# A Minibinder for Hsp15, One Change at a Time

The starting design was a helical minibinder of 94 residues, set against the heat shock protein Hsp15 from Alphaproteobacteria.

Target sequence: MAEERQRIDKWLWFARVVKTRPLAQALAESGKVRVNGRKIDAAAQPVRIGDVLTIGIAGRVRILEVAGFAERRGSHPEAIRLYVDRSPTPEPAPEDEES

Starting design: SESERYRALLSEDELHELSVKIFKIIGADGEEGVERALDKAVNAFRRVMRKRGLSYEAVMKAVYYSMIADVGGEDKEMERKIAKYLERLRRRIQ

Here is the predicted structure of the unmutated complex.
């Protein structure tokens, strides 16, 4: 079937919000993620297009609106198409130039 | 390679599960949170050690190489934290 929803741990990993799949699961289960204002604690929690994710990571808050799904963790350009960044201070590209 | 040999000792699901336990320690809030996450990691590592008949060293190396390969060598701080908590876990298991 066409993707109407996707597990949040896969989505976080495919969107390059986190670097590894185990980290995506740990983040989803951390209590630091909200979907449409509701705190979640399950890696299998589905997300849908238009859902607004609030993510507490490394002392920062990211607010990402789900804009698409992928079937794999692709390139950076592919990943940034999966969301609209609505954070209070928009992040630069996921990788810092100093890296 | 040594990395490939050690990672082959465990299934992908085992490597994933144990990696999640380590990341949960890294992400825990406060020392009480770290201690709870460490207890859960100890239990998970011991279960895999028993199931596979492997020493902590063998399981730890498999997990270490798997996590480092995933991180890709670009995040030295994360690699340091992974090593730190695997060493802390060793002391709890012994």
């Amino acid at each position: 079937m066409a993707e109407e929803r996707q597990r949040i741990d896969k989505w976080l990993w495919f969107a390059r919000v986190v670097k590894t799949r185990p980290l995506a699961q740990a983040l989803a289960e951390s209590g630091k993620v909200r979907v449409n204002g509701r705190k979640i604690d399950a890696a299998a929690q589905p997300v849908r297009i238009g859902d607004v994710l609030t993510i507490g990571i490394a002392g920062r808050v990211r607010i990402l609106e789900v804009a698409g799904f992928a079937e794999r963790r692709g390139s950076h350009p592919e990943a940034i198409r999966l969301y609209v960044d609505r954070s209070p201070t928009p992040e630069p590209a996921p990788e810092d130039e100093e890296s | 390679s040594e990395s490939e040999r050690y990672r082959a000792l465990l299934s992908e699901d085992e490597l994933h599960e144990l990696s999640v336990k380590i990341f949960k320690i890294i992400g825990a809030d406060g020392e009480e949170g770290v201690e709870r996450a460490l207890d859960k990691a100890v239990n998970a590592f011991r279960r895999v050690m028993r199931k596979r008949g492997l020493s902590y060293e063998a399981v730890m190396k498999a997990v270490y190489y798997s996590m480092i390969a995933d991180v890709g060598g670009e995040d030295k701080e994360m690699e340091r934290k992974i090593a730190k908590y695997l060493e802390r876990l060793r002391r709890r298991i012994q």

The binder's second helix lay along a target helix. Binder H16, S19, V20 and F23 gathered around target P22, and binder K24 formed a salt bridge with target E29. Farther along, target K32 met the backbone of binder G27 and the charge of binder D29. From the fourth helix, binder D70 rested against target T20.

All structures and outcomes here reflect computer predictions, not laboratory measurements. Each mutant was compared with the template, meaning the best design up to that point.

## D70Q

Binder D70, which leaned on target T20, became glutamine. The mutant ranked lower and was set aside. It had no reliable docked position, so the cause is uncertain, but a short acidic side chain may suit this basic stretch of the target.

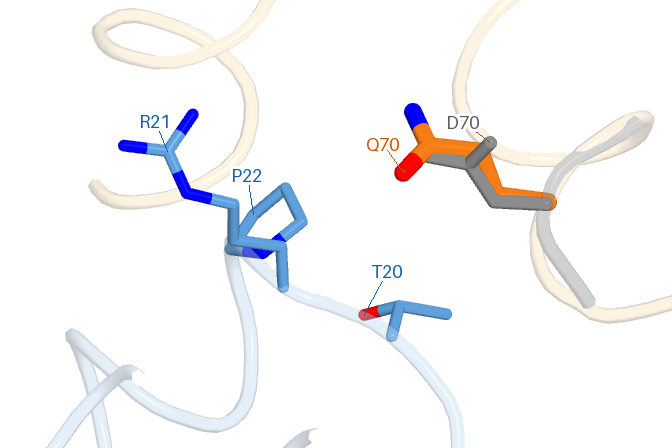
D70Q near target T20, R21 and P22, with the old side chain in gray, the new one in orange and target residues in blue. Here and below, any dashes link polar atoms that lie close in one sampled model; a bond that most other predictions lack is treated as absent in the text.

## D75R

Arginine replaced binder D75, a loop residue that only grazed target K19. This change was predicted to diminish binding, and the binder could not be placed with confidence. The aspartate may have supported the loop's shape or offered a loose attraction to the lysine.

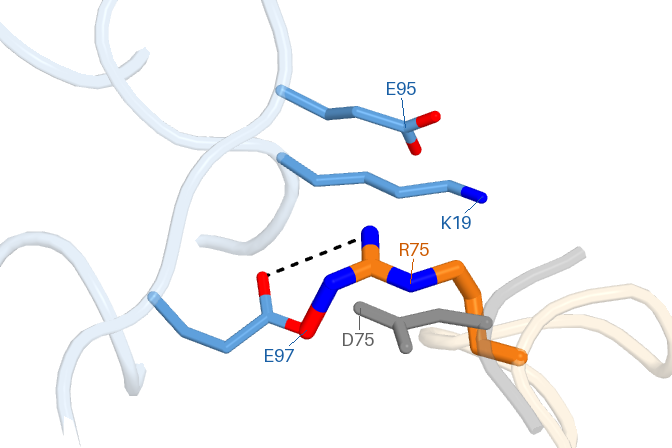
D75R with target K19, E95 and E97.

## E74K

The neighboring loop residue, binder E74, also brushed target K19 and was changed to lysine. The swap was expected to reduce affinity. No dependable arrangement emerged, though repulsion between the two lysines is a plausible cause.

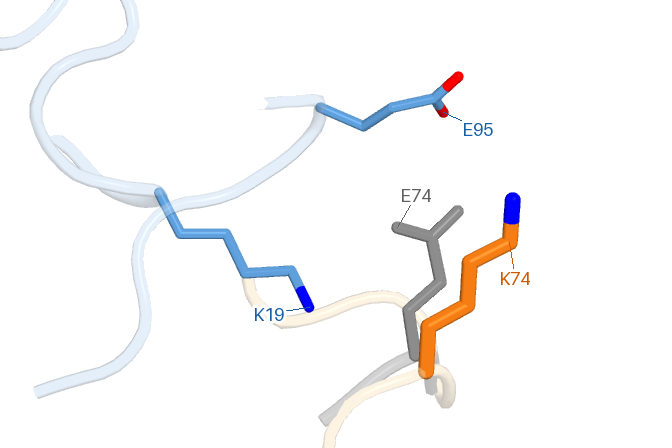
E74K beside target K19 and E95.

## E74R

Binder E74, with its faint contact to target K19, was next replaced by arginine. The mutant ranked below the template, and its placement was uncertain. Since lysine and arginine fared alike, the charge reversal probably mattered more than side chain shape.

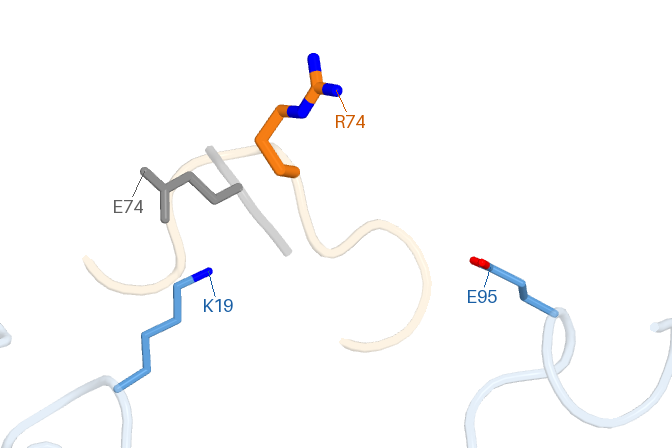
E74R beside target K19 and E95.

## H16I

On the second helix, binder H16 hydrogen-bonded to target R21 and Q25 while lying against R21 and P22. Changing it to isoleucine was predicted to diminish binding sharply. No trustworthy complex resulted. Isoleucine's side chain cannot form hydrogen bonds, which likely accounts for part of the loss.

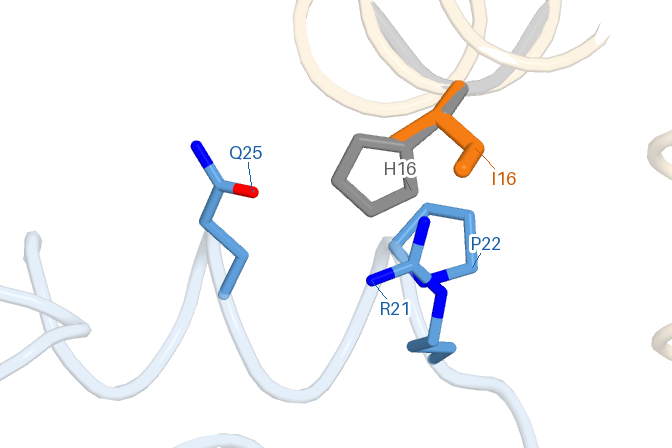
H16I laid onto the template's pose, with target R21, P22 and Q25.

## K24E

Binder K24 touched target A26 and paired with target E29. With glutamate in its place, the mutant ranked far lower. Its contacts could not be assigned reliably, but the change presumably turned a salt bridge into repulsion between acids.

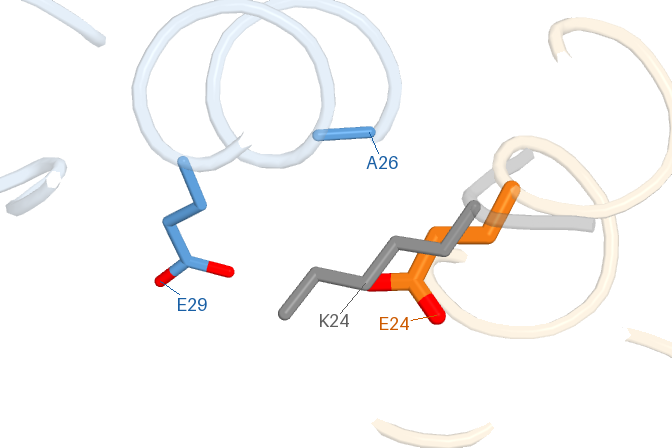
K24E with target A26 and E29.

## F23I

The ring of binder F23, which covered target P22 and L23, was exchanged for isoleucine. This was expected to reduce affinity greatly, and the prediction gave no clear binding mode. Hydrophobicity alone seemed insufficient: a shorter, branched side chain lacks the flat face that an aromatic ring offers to proline.

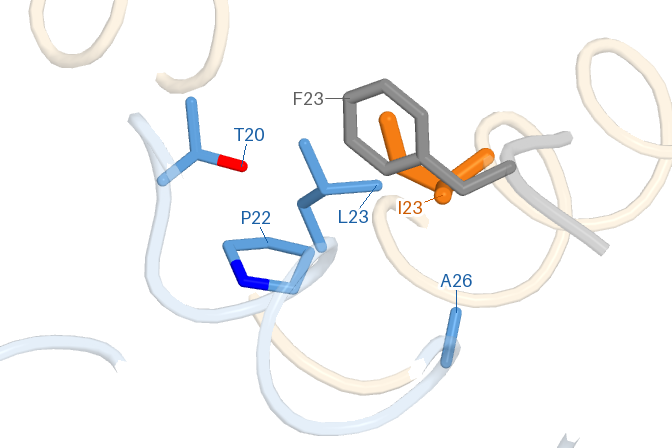
F23I among target T20, P22, L23 and A26.

## V20R

Binder V20, nestled against target P22 and Q25, became arginine. The mutant fell far below the template in rank and had no convincing fit. A long, charged side chain probably could not be accommodated where the helices came so close.

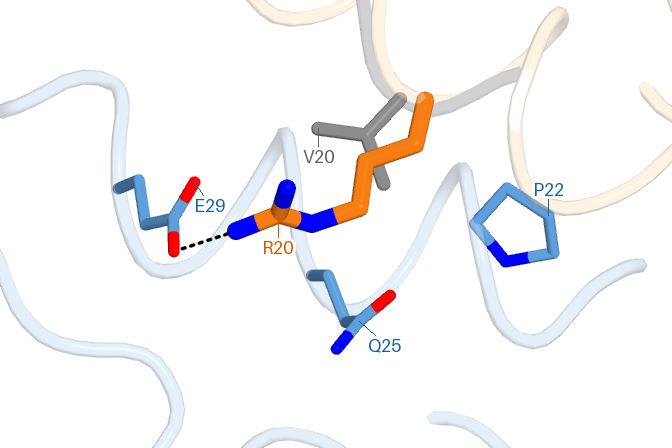
V20R with target P22, Q25 and E29.

## K24Y

Tyrosine replaced binder K24, the neighbor of target A26 and ionic partner of target E29. Binding was predicted to diminish steeply, with the binder's position left in doubt. A neutral ring thus fared much as glutamate had, suggesting that losing the salt bridge was costly even without added repulsion.

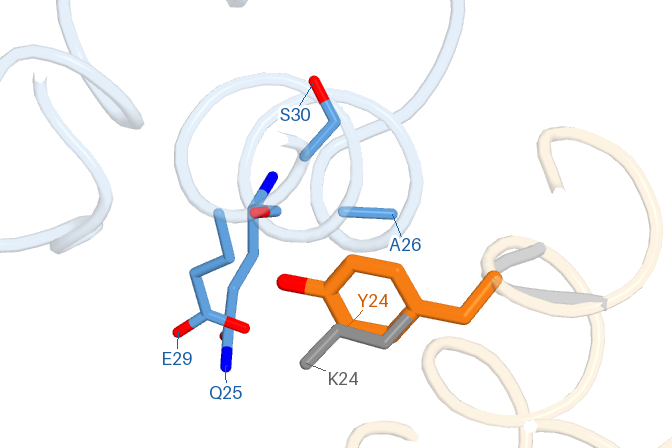
K24Y laid onto the template's pose, with target Q25, A26, E29 and S30.

## F23Y

Binder F23, lying over target P22 and L23, was changed to tyrosine. The mutant ranked higher and replaced the starting design as the template. The ring kept its contacts, and the residue gained a hydrogen bond to target T20. Tyrosine likely helped by preserving the aromatic face while bringing a hydroxyl to the polar edge of the patch.

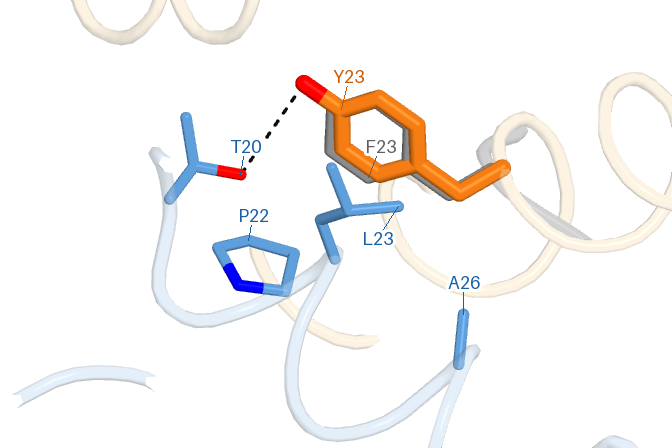
F23Y among target T20, P22, L23 and A26.

## D75G

In the F23Y template, binder D75 had no consistent contact with the target. Replacing it with glycine was expected to reduce affinity, so aspartate stayed. Glycine made no lasting contact either, leaving the result unexplained by contacts. As with D75R, lost negative charge or an altered loop may have been responsible.

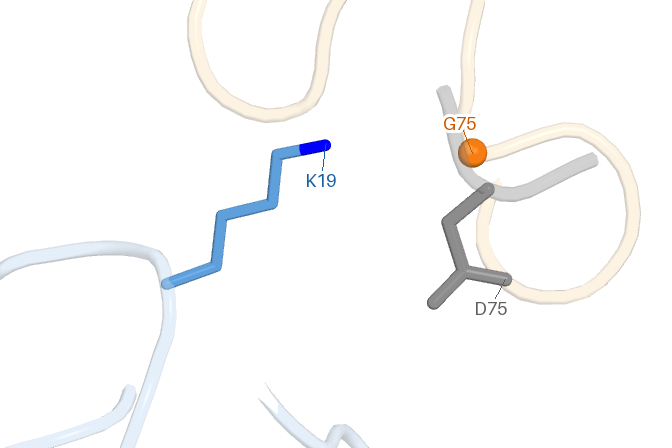
D75G near target K19.

## Y23V

Valine replaced binder Y23, which hydrogen-bonded to target T20 and sat against P22 and L23. The mutant ranked much lower and could not be docked with confidence. Together with F23I, this suggested that the position needed the reach and breadth of a ring.

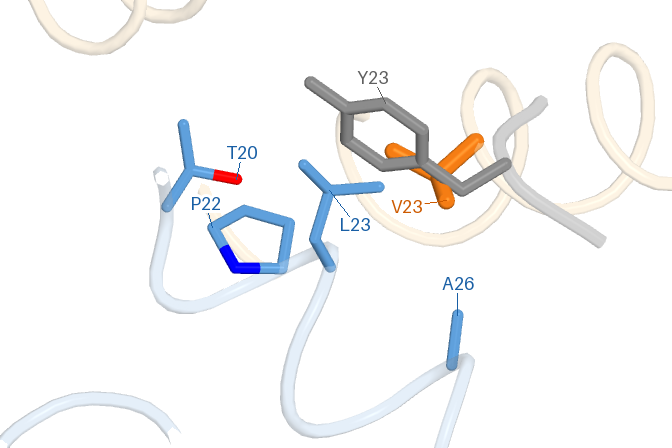
Y23V among target T20, P22, L23 and A26.

## S19K

Binder S19, a small residue on the second helix that abutted target P22, became lysine. A large reduction in affinity was expected. No reliable structure showed why, but lysine probably crowded the proline, as arginine may have done at binder position 20.

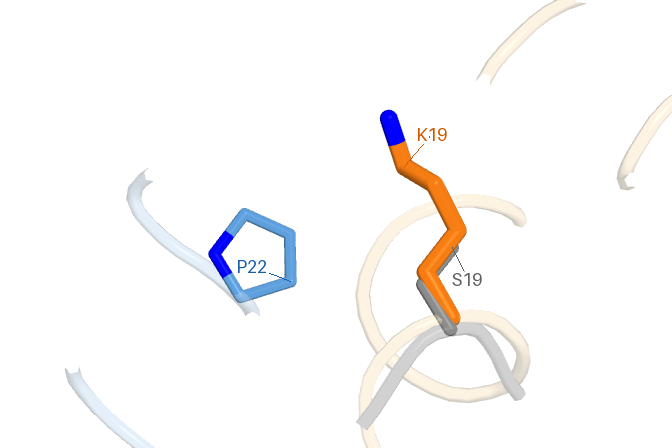
Binder change S19K beside target P22.

## V71I

On the fourth helix, binder V71 skimmed target K19 and T20. Its change to isoleucine was predicted to boost binding, and V71I joined F23Y in the template. The new side chain made only glancing contact with target T20, so the contacts do not explain the gain. A subtle adjustment of the helix is one possibility.

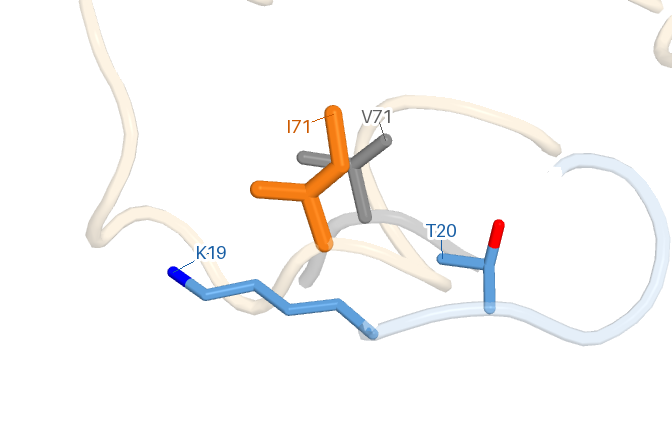
V71I near target K19 and T20.

## H16D

Aspartate replaced binder H16, which still touched target P22 and hydrogen-bonded to R21 and Q25. The mutant ranked far lower and was dropped. The binder adopted a different pose, in which D16 lay against target R7 and K10 and formed salt bridges with them and with R21. These pairings evidently did not make up for the original fit. Since isoleucine also fared poorly, histidine's combination of a ring and hydrogen bonding seemed important.

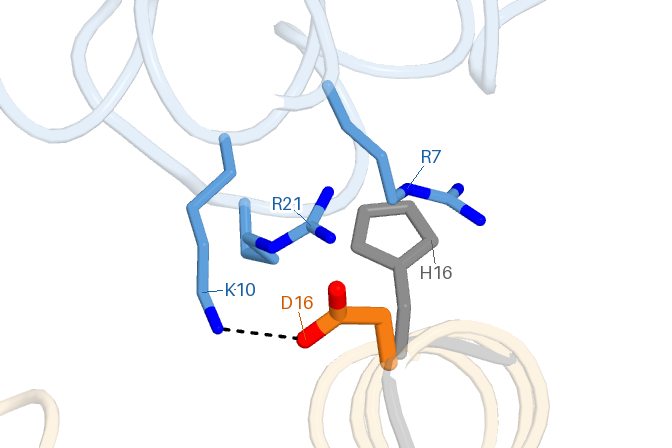
H16D with target R7, K10 and R21, the old binder laid onto the new pose.

## G27L

Binder G27, on the second helix, met the target only through a backbone hydrogen bond to K32. Leucine at this position was expected to enhance affinity, and it was carried forward. The backbone bond remained, while the new side chain settled against target A26, L27, S30 and K32. It probably buried surface that glycine had left uncovered.

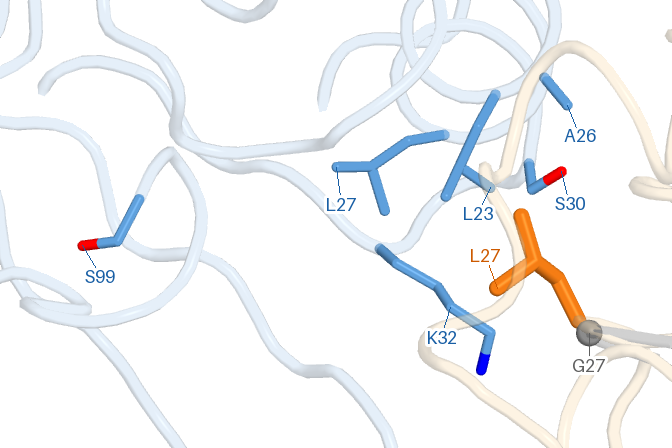
Binder change G27L with target L23, A26, L27, S30 and K32.

## I71N

Binder I71, in light contact with target K19 and T20 in this template, became asparagine. The ranking was essentially unchanged, and isoleucine was retained. N71 made a backbone hydrogen bond to target K19, with no evident net benefit. That a polar residue matched isoleucine suggests that the earlier gain over valine was not simply hydrophobic.

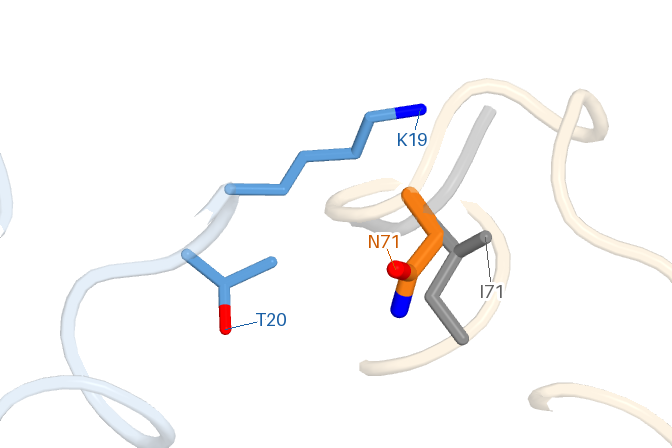
I71N near target K19 and T20.

## F23Y+G27L+V71I

The best design combined F23Y+G27L+V71I. It ranked far higher than the starting design, and its interface was predicted with confidence.

Final design: SESERYRALLSEDELHELSVKIYKIILADGEEGVERALDKAVNAFRRVMRKRGLSYEAVMKAVYYSMIADIGGEDKEMERKIAKYLERLRRRIQ

Binder Y23 still covered target P22 and L23, but its hydrogen bond to T20 was absent from the final model, so that bond is only a tentative explanation for tyrosine's advantage. Binder H16 kept its hydrogen bond to target Q25 and touched R21 without bonding to it.

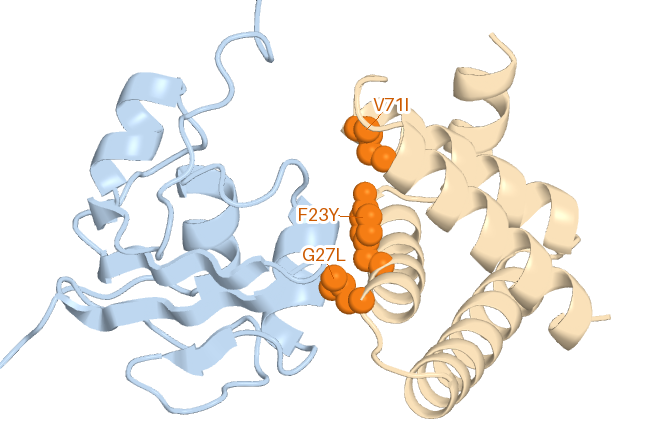
The final complex, with the target in pale blue, the binder in pale orange and the side chains of F23Y+G27L+V71I as orange spheres.

## What the target wants from a binder

The predictions favor a helix fitted closely around target P22, with histidine at binder position 16, compact residues at 19 and 20, and an aromatic ring at 23, preferably tyrosine. Farther along, they favor lysine at 24 to pair with target E29, and leucine at 27 to cover the patch around target A26 and L27. Binder D29 retained its salt bridge to target K32, though it was never varied.

At the binder's periphery, the predictions favor keeping the acidic residues at 70, 74 and 75, with either isoleucine or asparagine at 71. They disfavor long, basic side chains at 19 and 20, small branched ones at 23, positive charge at 74 or 75, glycine at 75, and giving up H16 or K24.